# Fitting a helical minibinder to a Jeotgalibacillus exonuclease domain

A surface that mixes acidic groups, flexible arginines and exposed hydrocarbon poses a difficult chemical problem. A binder must cover the nonpolar parts while finding partners for the polar groups it strips of water. The site studied here, on an exonuclease domain-containing protein from Jeotgalibacillus, presented such a mixture across helices, strands and loops.

Target sequence: MNFTAIDFETANRSRNSICSVGVVEVTDGIITNEYYSLINPMQPFDAVNCGIHGIFEQDVKSAPTFSEYWPVLKGQLENKMIIAHNASFDMGVLRASLDASNHSYPMIDYGCSYILSKKAFPALQSYRLSSIASMLDIPLMHHQALDDARASAKIVLEIASRKEIATIEDLHVKMGVTAGSIFPGGYRAASGAKKRVSSKRSSYYR

Starting binder, a 69-residue protein with three helices: MSRFSRELIRLIARERAKLILEAERRGEDVADAERYFHNFFKGMNRMTEEELAEFYREAAAALEELRRR

Predicted complex (target, then binder):
Amino acid sequence: MNFTAIDFETANRSRNSICSVGVVEVTDGIITNEYYSLINPMQPFDAVNCGIHGIFEQDVKSAPTFSEYWPVLKGQLENKMIIAHNASFDMGVLRASLDASNHSYPMIDYGCSYILSKKAFPALQSYRLSSIASMLDIPLMHHQALDDARASAKIVLEIASRKEIATIEDLHVKMGVTAGSIFPGGYRAASGAKKRVSSKRSSYYR
Amino acid sequence: MSRFSRELIRLIARERAKLILEAERRGEDVADAERYFHNFFKGMNRMTEEELAEFYREAAAALEELRRR
Repeated sequence: MNFTAIDFETANRSRNSICSVGVVEVTDGIITNEYYSLINPMQPFDAVNCGIHGIFEQDVKSAPTFSEYWPVLKGQLENKMIIAHNASFDMGVLRASLDASNHSYPMIDYGCSYILSKKAFPALQSYRLSSIASMLDIPLMHHQALDDARASAKIVLEIASRKEIATIEDLHVKMGVTAGSIFPGGYRAASGAKKRVSSKRSSYYR
Repeated sequence: MSRFSRELIRLIARERAKLILEAERRGEDVADAERYFHNFFKGMNRMTEEELAEFYREAAAALEELRRR
């Protein structure tokens, strides 16, 4: 089981307002590396966002911009299976930030721990990160991107363990879900439907 | 554990109500607006059941208020 979990926090309603990123690498079924950075969005901070994640404008004054941090982040994400809880949000944030900084899109496949949880546990009242984490006894301590990325990784590992599935690719196949992708020139959204050979390849969120 | 204050819940609920109202005024699918809001405000992933119930009560009240003016 090899994959990388990610979480972004944003300063305001703009998808390109990243103010922190957490990255959790899973190799051979275990968490092997964790990375966290503040990001200076060079944008205002909305009170709602600050209240949710506790990051304020003064906290990011000396942090790198997204463009400055991207070479590091690209190395952590490129040519990998990336997991996020509600991944369409985080991948939309990534694409908007790449567009705003005039960076080309990397080659990324991505999955959603929200979608995977719905397939693995179909009768639950809620698939929010806190609800799934609570059910699986995964601690959620801080409103921080690293803690959320770690929880998403542990959720996927627990599903894989309970289903006795060895790889992230087989997990998607056996759960009947289609991974999304980002690539130069476009992207494809993750979905709860089985992958179809030669299905349409249009970008869903252009 | 880490609980949302009533004030923060009202603030998040008002933002949801604004998004729903804007979708209605543009003739867009309200269900898509709700999915977008949920994904956008990742803090809701951390709410307890009680906090979420309070959020939905506040969101309904905010939407009614915004529809009046």

At the outset, the binder's first helix lay against the target's Ala47, Val48, Gly51 and Ile52. Its second helix offered Lys42 and Arg46 to target aspartates, and its third met target Arg128. Each step altered the working design, the highest-ranked sequence up to that point. All structures and binding changes described here were predicted by computation, and none was observed experimentally.

## 1. Histidine 38 to asparagine

Changing histidine 38 to asparagine, in the binder's second helix, was predicted to diminish binding. His38 had made no lasting contact with the target, and the variant could not be placed with confidence, so the contacts offered no explanation. Asparagine's weaker tendency to form helices may have contributed. The starting sequence remained the working design.

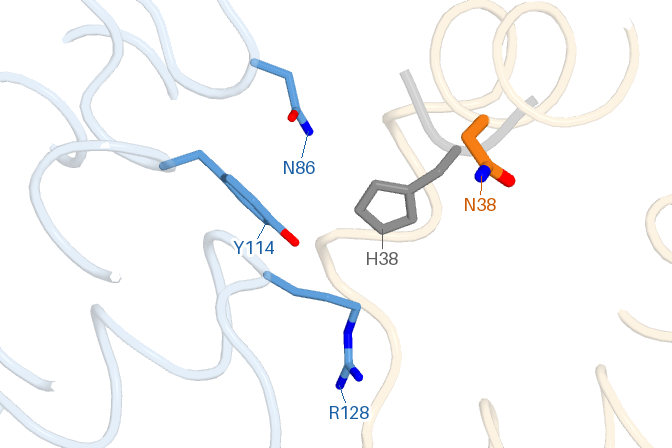
Histidine 38 to asparagine, with the old side chain in gray, the new one in orange, and target Asn86, Tyr114 and Arg128 in blue. Each close-up shows one of several predicted models, with close polar atoms joined by dashes; the text follows the consensus of the predictions, so the two can differ.

## 2. Alanine 33 to proline and phenylalanine 37 to asparagine

Substituting alanine 33 to proline and phenylalanine 37 to asparagine scored about level with the working design. Neither of these second-helix positions had steadily engaged the target, and afterward Asn37 only grazed its Phe89. The binder shifted, bringing Arg3 against target His143 and His38 against target Phe89, while Phe40 left target Arg13 and Phe41 left target Val48. These exchanges may have offset one another. Neither substitution was kept.

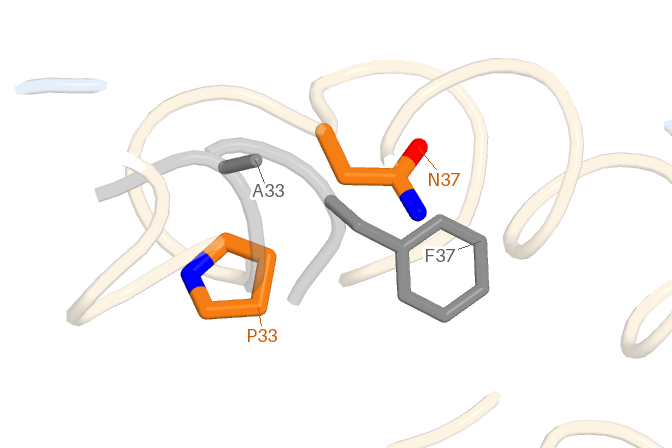
Phenylalanine 37 to asparagine and alanine 33 to proline, with no target residue near enough to draw.

## 3. Leucine 52 to tyrosine

The substitution of leucine 52 to tyrosine, in the third helix, brought a predicted gain. Both side chains rested against target Arg128, but an aromatic ring offers a broad, electron-rich face that plausibly suited the arginine better. Elsewhere, binder Glu49 gained a hydrogen bond to target Ser131, and binder Glu22 formed a salt bridge with target Arg13. Tyr52 entered the working design.

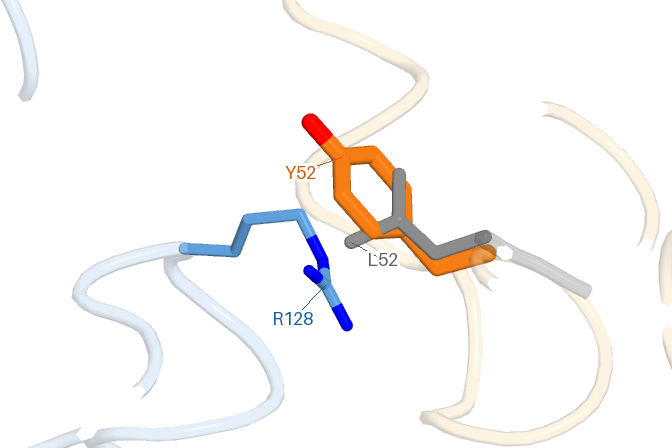
Leucine 52 to tyrosine, beside target Arg128.

## 4. Isoleucine 12 to asparagine and glutamate 15 to leucine

Replacing two first-helix residues, isoleucine 12 to asparagine and glutamate 15 to leucine, scored far below the working design. Binder Ile12 had covered target Val48 and Ile52, and Glu15 had also leaned on Val48. No reliable binding geometry emerged for the variant. A polar amide against that hydrophobic patch was a plausible cause, but its effect could not be separated from the loss of the glutamate. Both substitutions were discarded.

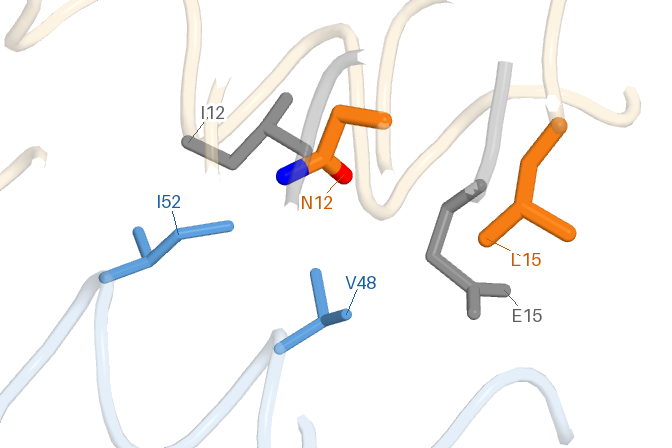
Isoleucine 12 to asparagine and glutamate 15 to leucine, near target Val48 and Ile52.

## 5. Arginine 46 to aspartate

Converting arginine 46 to aspartate, at the end of the second helix, was predicted to destabilize the complex severely. The arginine had lain along the target's Leu140 and His143, hydrogen-bonded to the His142 backbone, and formed salt bridges with Asp147 and Asp148. With aspartate, the binder's placement became uncertain. A short, negative side chain presumably could not span the same surface and would have been repelled by the target's carboxylates. Arg46 stayed.

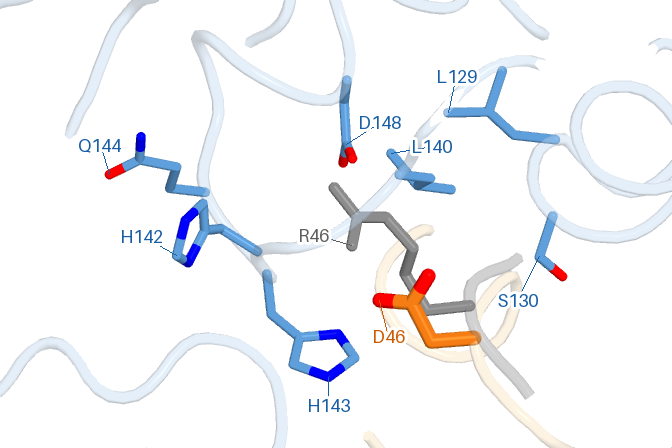
Arginine 46 to aspartate, with target residues including Leu140, His142, His143 and Asp148.

## 6. Glutamate 49 to aspartate

Shortening glutamate 49 to aspartate, in the third helix, left the ranking essentially unchanged. Either carboxylate formed a salt bridge with target Arg128 and a hydrogen bond with target Ser131, suggesting some tolerance in reach. Elsewhere, binder Glu15 replaced Glu22 as the partner of target Arg13, and binder Phe40 lost touch with target Phe89. The working design retained Glu49.

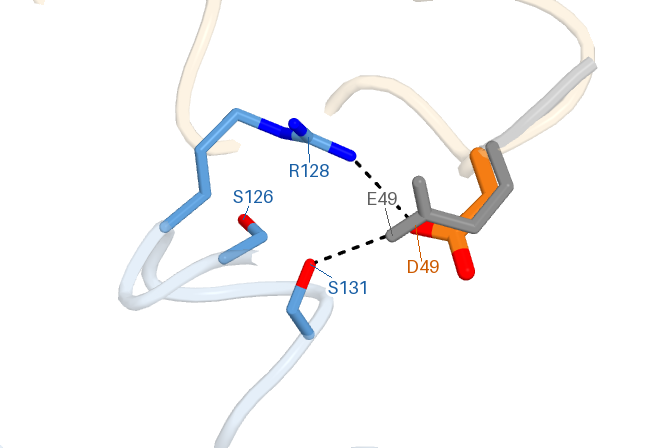
Glutamate 49 to aspartate, with target Ser126, Arg128 and Ser131.

## 7. Arginine 3 to tryptophan and leucine 8 to glycine

Pairing arginine 3 to tryptophan with leucine 8 to glycine produced a large predicted loss. Arg3, in the binder's opening loop, had no persistent target partner, whereas Leu8, in the first helix, sat against target Gly51. The variant yielded no dependable model of the complex. Glycine would have removed that packing and may have loosened the helix, although the bulky tryptophan could also have interfered. Neither was adopted.

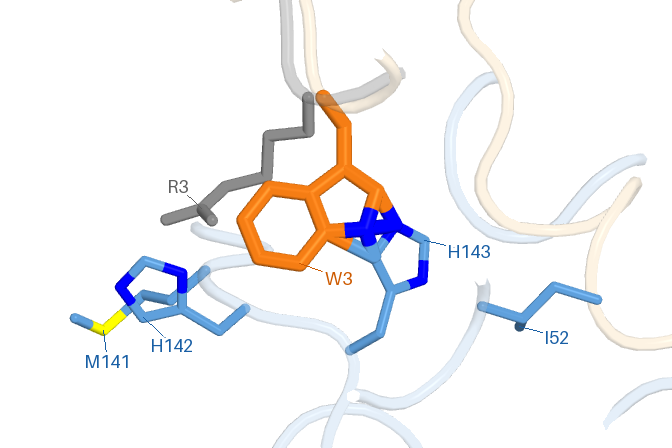
Arginine 3 to tryptophan, with target Ile52, Met141, His142 and His143.

## 8. Phenylalanine 41 to isoleucine

Exchanging phenylalanine 41 to isoleucine, in the second helix, was predicted to boost binding. The phenyl ring had contacted the target's Val48 and Ile52, but the isoleucine met its Asn86 and Phe89 as the binder repositioned. Binder Phe4 now reached target Ile52, and His38 settled against target Phe89 while hydrogen-bonding to target Thr10. In exchange, binder Asn39 and Phe40 left Phe89, and Phe40 also left target Arg13.

The smaller, branched side chain apparently allowed the helix to seat more favorably, so the benefit may have come from the whole rearrangement. Ile41 was carried forward.

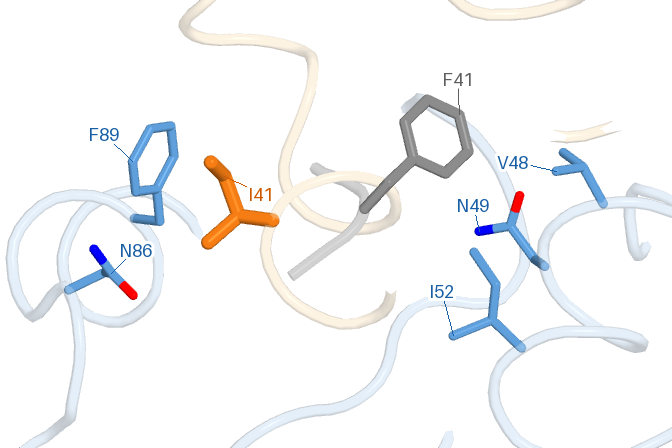
Phenylalanine 41 to isoleucine, among target Val48, Asn49, Ile52, Asn86 and Phe89.

## 9. Alanine 33 to proline and asparagine 45 to aspartate

Combining alanine 33 to proline with asparagine 45 to aspartate, both in the second helix, ranked much lower than the working design. Position 33 remained clear of the target. Binder Asn45 had hydrogen-bonded to target Asn86, to the Leu129 backbone and, through its own backbone, to Ser130. Aspartate preserved the links to Leu129 and Ser130 but lost Asn86. As the binder moved, its Phe4 left target Ile52 and its His38 lost the bond to target Thr10. This step alone could not apportion the loss, and the pair was rejected.

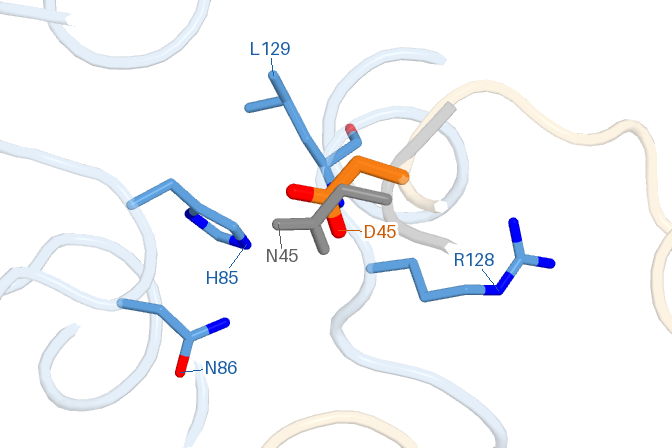
Asparagine 45 to aspartate, with target His85, Asn86, Arg128 and Leu129.

## 10. Asparagine 45 to aspartate

On its own, asparagine 45 to aspartate scored below the working design. Asp45 kept all of the asparagine's contacts, including target Asn86, so the cost may have come from placing a charge in a closely fitted polar site. The binder also shifted: Asn39 and Lys42 reached target Phe89, but His38 lost its bond to target Thr10 and its contact with Val93, and Asn39 lost its bond to target Asn49.

The drop was smaller than in step 9, suggesting that the helix-disrupting proline had added to the penalty there. Asn45 was retained.

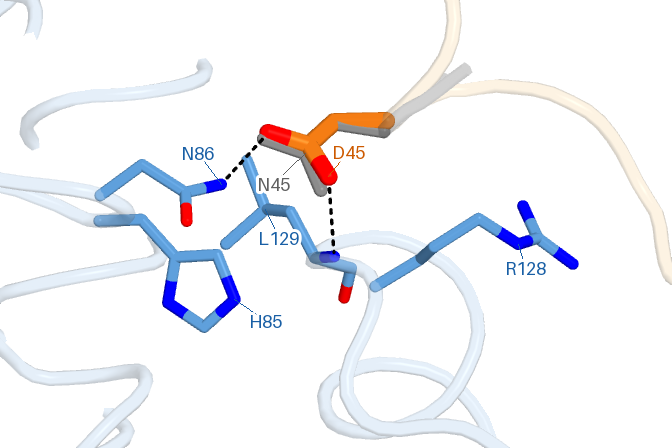
Asparagine 45 to aspartate as a single substitution, with target His85, Asn86, Arg128 and Leu129.

## 11. Tyrosine 36 to glutamine

Changing tyrosine 36 to glutamine, in the second helix, was predicted to destabilize the complex. The tyrosine had only brushed target Arg13, and glutamine found no steady partner. In the altered orientation, binder Phe40 reached target Asn12 and Arg13 and Ile41 reached target Ile52, but Phe4 left Ile52 and His38 withdrew from target Thr10 and Phe89. The ring may therefore have helped position the helix despite its slight direct contact. Tyr36 stayed.

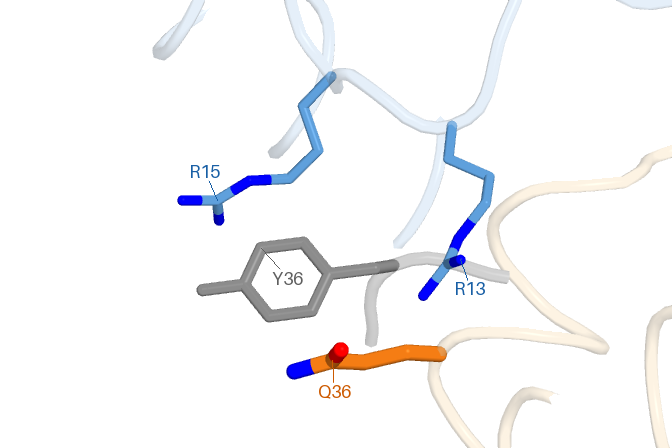
Tyrosine 36 to glutamine, near target Arg13 and Arg15.

## 12. Tyrosine 56 to arginine

The substitution of tyrosine 56 to arginine, in the third helix, gave no appreciable predicted change. Neither residue made sustained contact with the target, consistent with a position outside the interface. Elsewhere, binder Arg35 approached the similarly charged target Arg15 without an evident net penalty. The working design was unchanged.

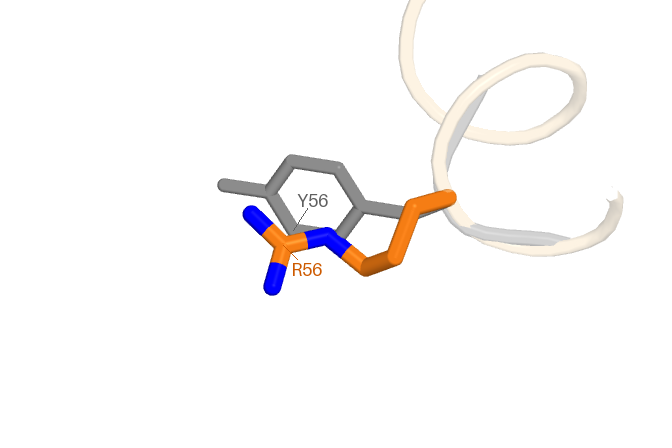
Tyrosine 56 to arginine, with no target residue within drawing range.

## 13. Asparagine 39 to alanine and tyrosine 56 to arginine

Together, asparagine 39 to alanine and tyrosine 56 to arginine ranked higher than the working design. Asn39, in the second helix, had touched and hydrogen-bonded to target Asn49. Alanine gave up that bond and only skimmed the target's Thr10, Asn49 and Ile52, while binder Tyr36 now rested against target Arg13. Arg56 again stayed clear of the target.

Because Arg56 alone had been neutral, Ala39 was the likelier source of the gain. Its small size and strong helical preference may have outweighed the lost hydrogen bond. Both substitutions joined the working design.

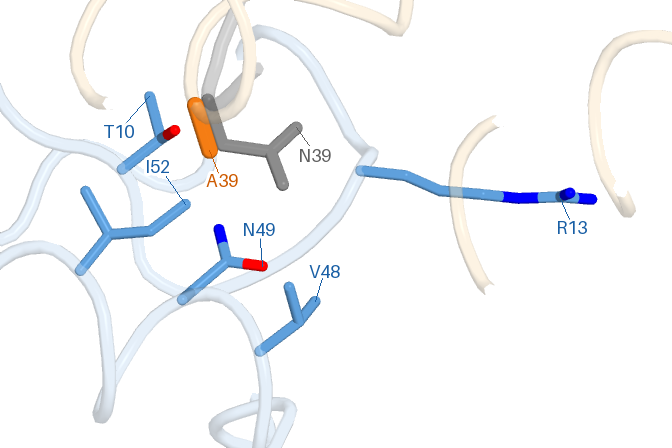
Asparagine 39 to alanine, with target Thr10, Arg13, Val48, Asn49 and Ile52.

## 14. Alanine 33 to proline and methionine 44 to isoleucine

Introducing alanine 33 to proline with methionine 44 to isoleucine, both in the second helix, led to a predicted loss. Position 33 still had no target partner. Ile44 preserved methionine's backbone hydrogen bond to target Arg128, but its side chain lay against that arginine instead of target Tyr205. Binder Tyr36 also parted from target Arg13. Isoleucine's shorter reach or proline's distortion of the helix could have been responsible. Neither was kept.

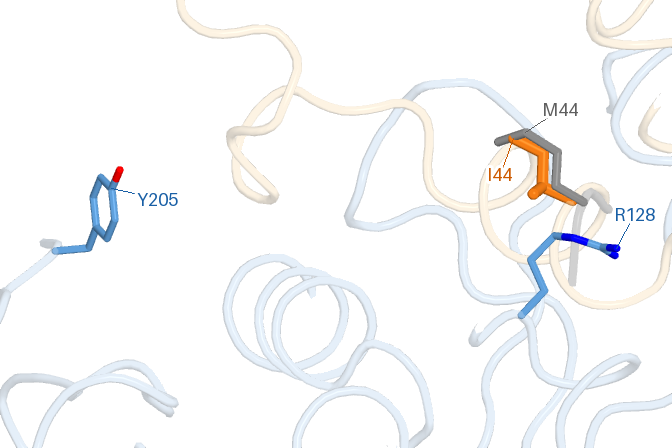
Methionine 44 to isoleucine, with target Arg128 and Tyr205.

## 15. Tyrosine 52 to glutamate

Switching tyrosine 52 to glutamate, in the third helix, was predicted to diminish binding sharply. Glu52 still lay against target Arg128 and even formed a salt bridge with it, but binder Glu49 lost its own bridge to that residue. The binder shifted, with Phe40 leaving target Val48 and Tyr36 moving from target Arg13 to Arg15. The new carboxylate apparently competed with an existing one while sacrificing the aromatic surface that had outperformed leucine. Tyr52 was retained.

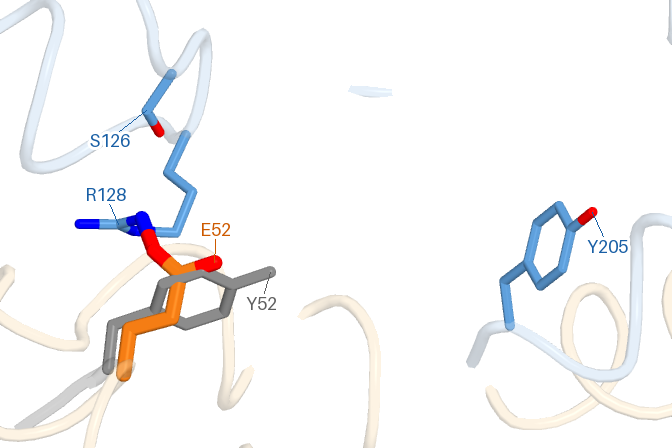
Tyrosine 52 to glutamate, with target Ser126, Arg128 and Tyr205.

## The resulting design

The best design overall came from step 13 and carried Ala39, Ile41, Tyr52 and Arg56. It scored far above the starting binder, and its interface was predicted with confidence, although actual binding remained unknown.

Final sequence: MSRFSRELIRLIARERAKLILEAERRGEDVADAERYFHAFIKGMNRMTEEEYAEFRREAAAALEELRRR

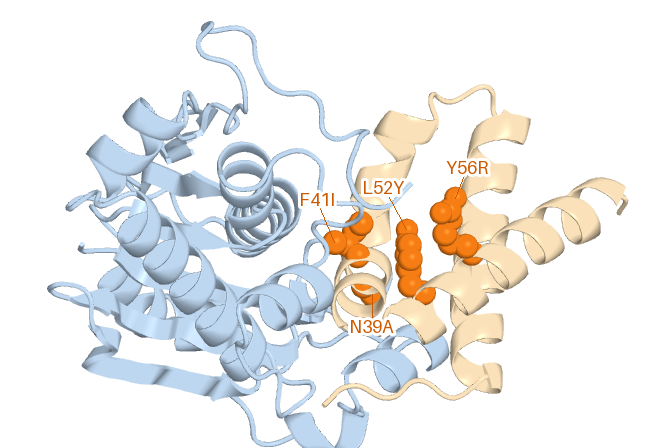
The whole final complex, with the target in pale blue, the binder in pale orange, and side chains that differ from the start as orange spheres.

## What the target asked of a binder

The predictions favored a nonpolar first-helix face, with binder Leu8, Leu11 and Ile12 covering the target's Ala47, Val48, Gly51 and Ile52. Along the second helix, they favored a neutral amide at binder position 45 and a long, positive side chain at 46, facing target Asp148. Binder Lys42, never varied, paired with target Asp7 and Asp90. A small residue at 39 and a compact hydrophobe at 41 accompanied the best modelled fit, in which binder His38 bonded to target Thr10, Tyr36 met target Arg13, and Ile41 and Met44 reached target Tyr205. Target Arg128 was best served by an aromatic ring at binder position 52 and a carboxylate of either length at 49.

The predictions disfavored acidic residues at binder positions 45, 46 and 52, asparagine at 38 and glutamine at 36. Less certainly, because the substitutions came in pairs, they argued against thinning the first helix's hydrophobic face or adding proline at 33.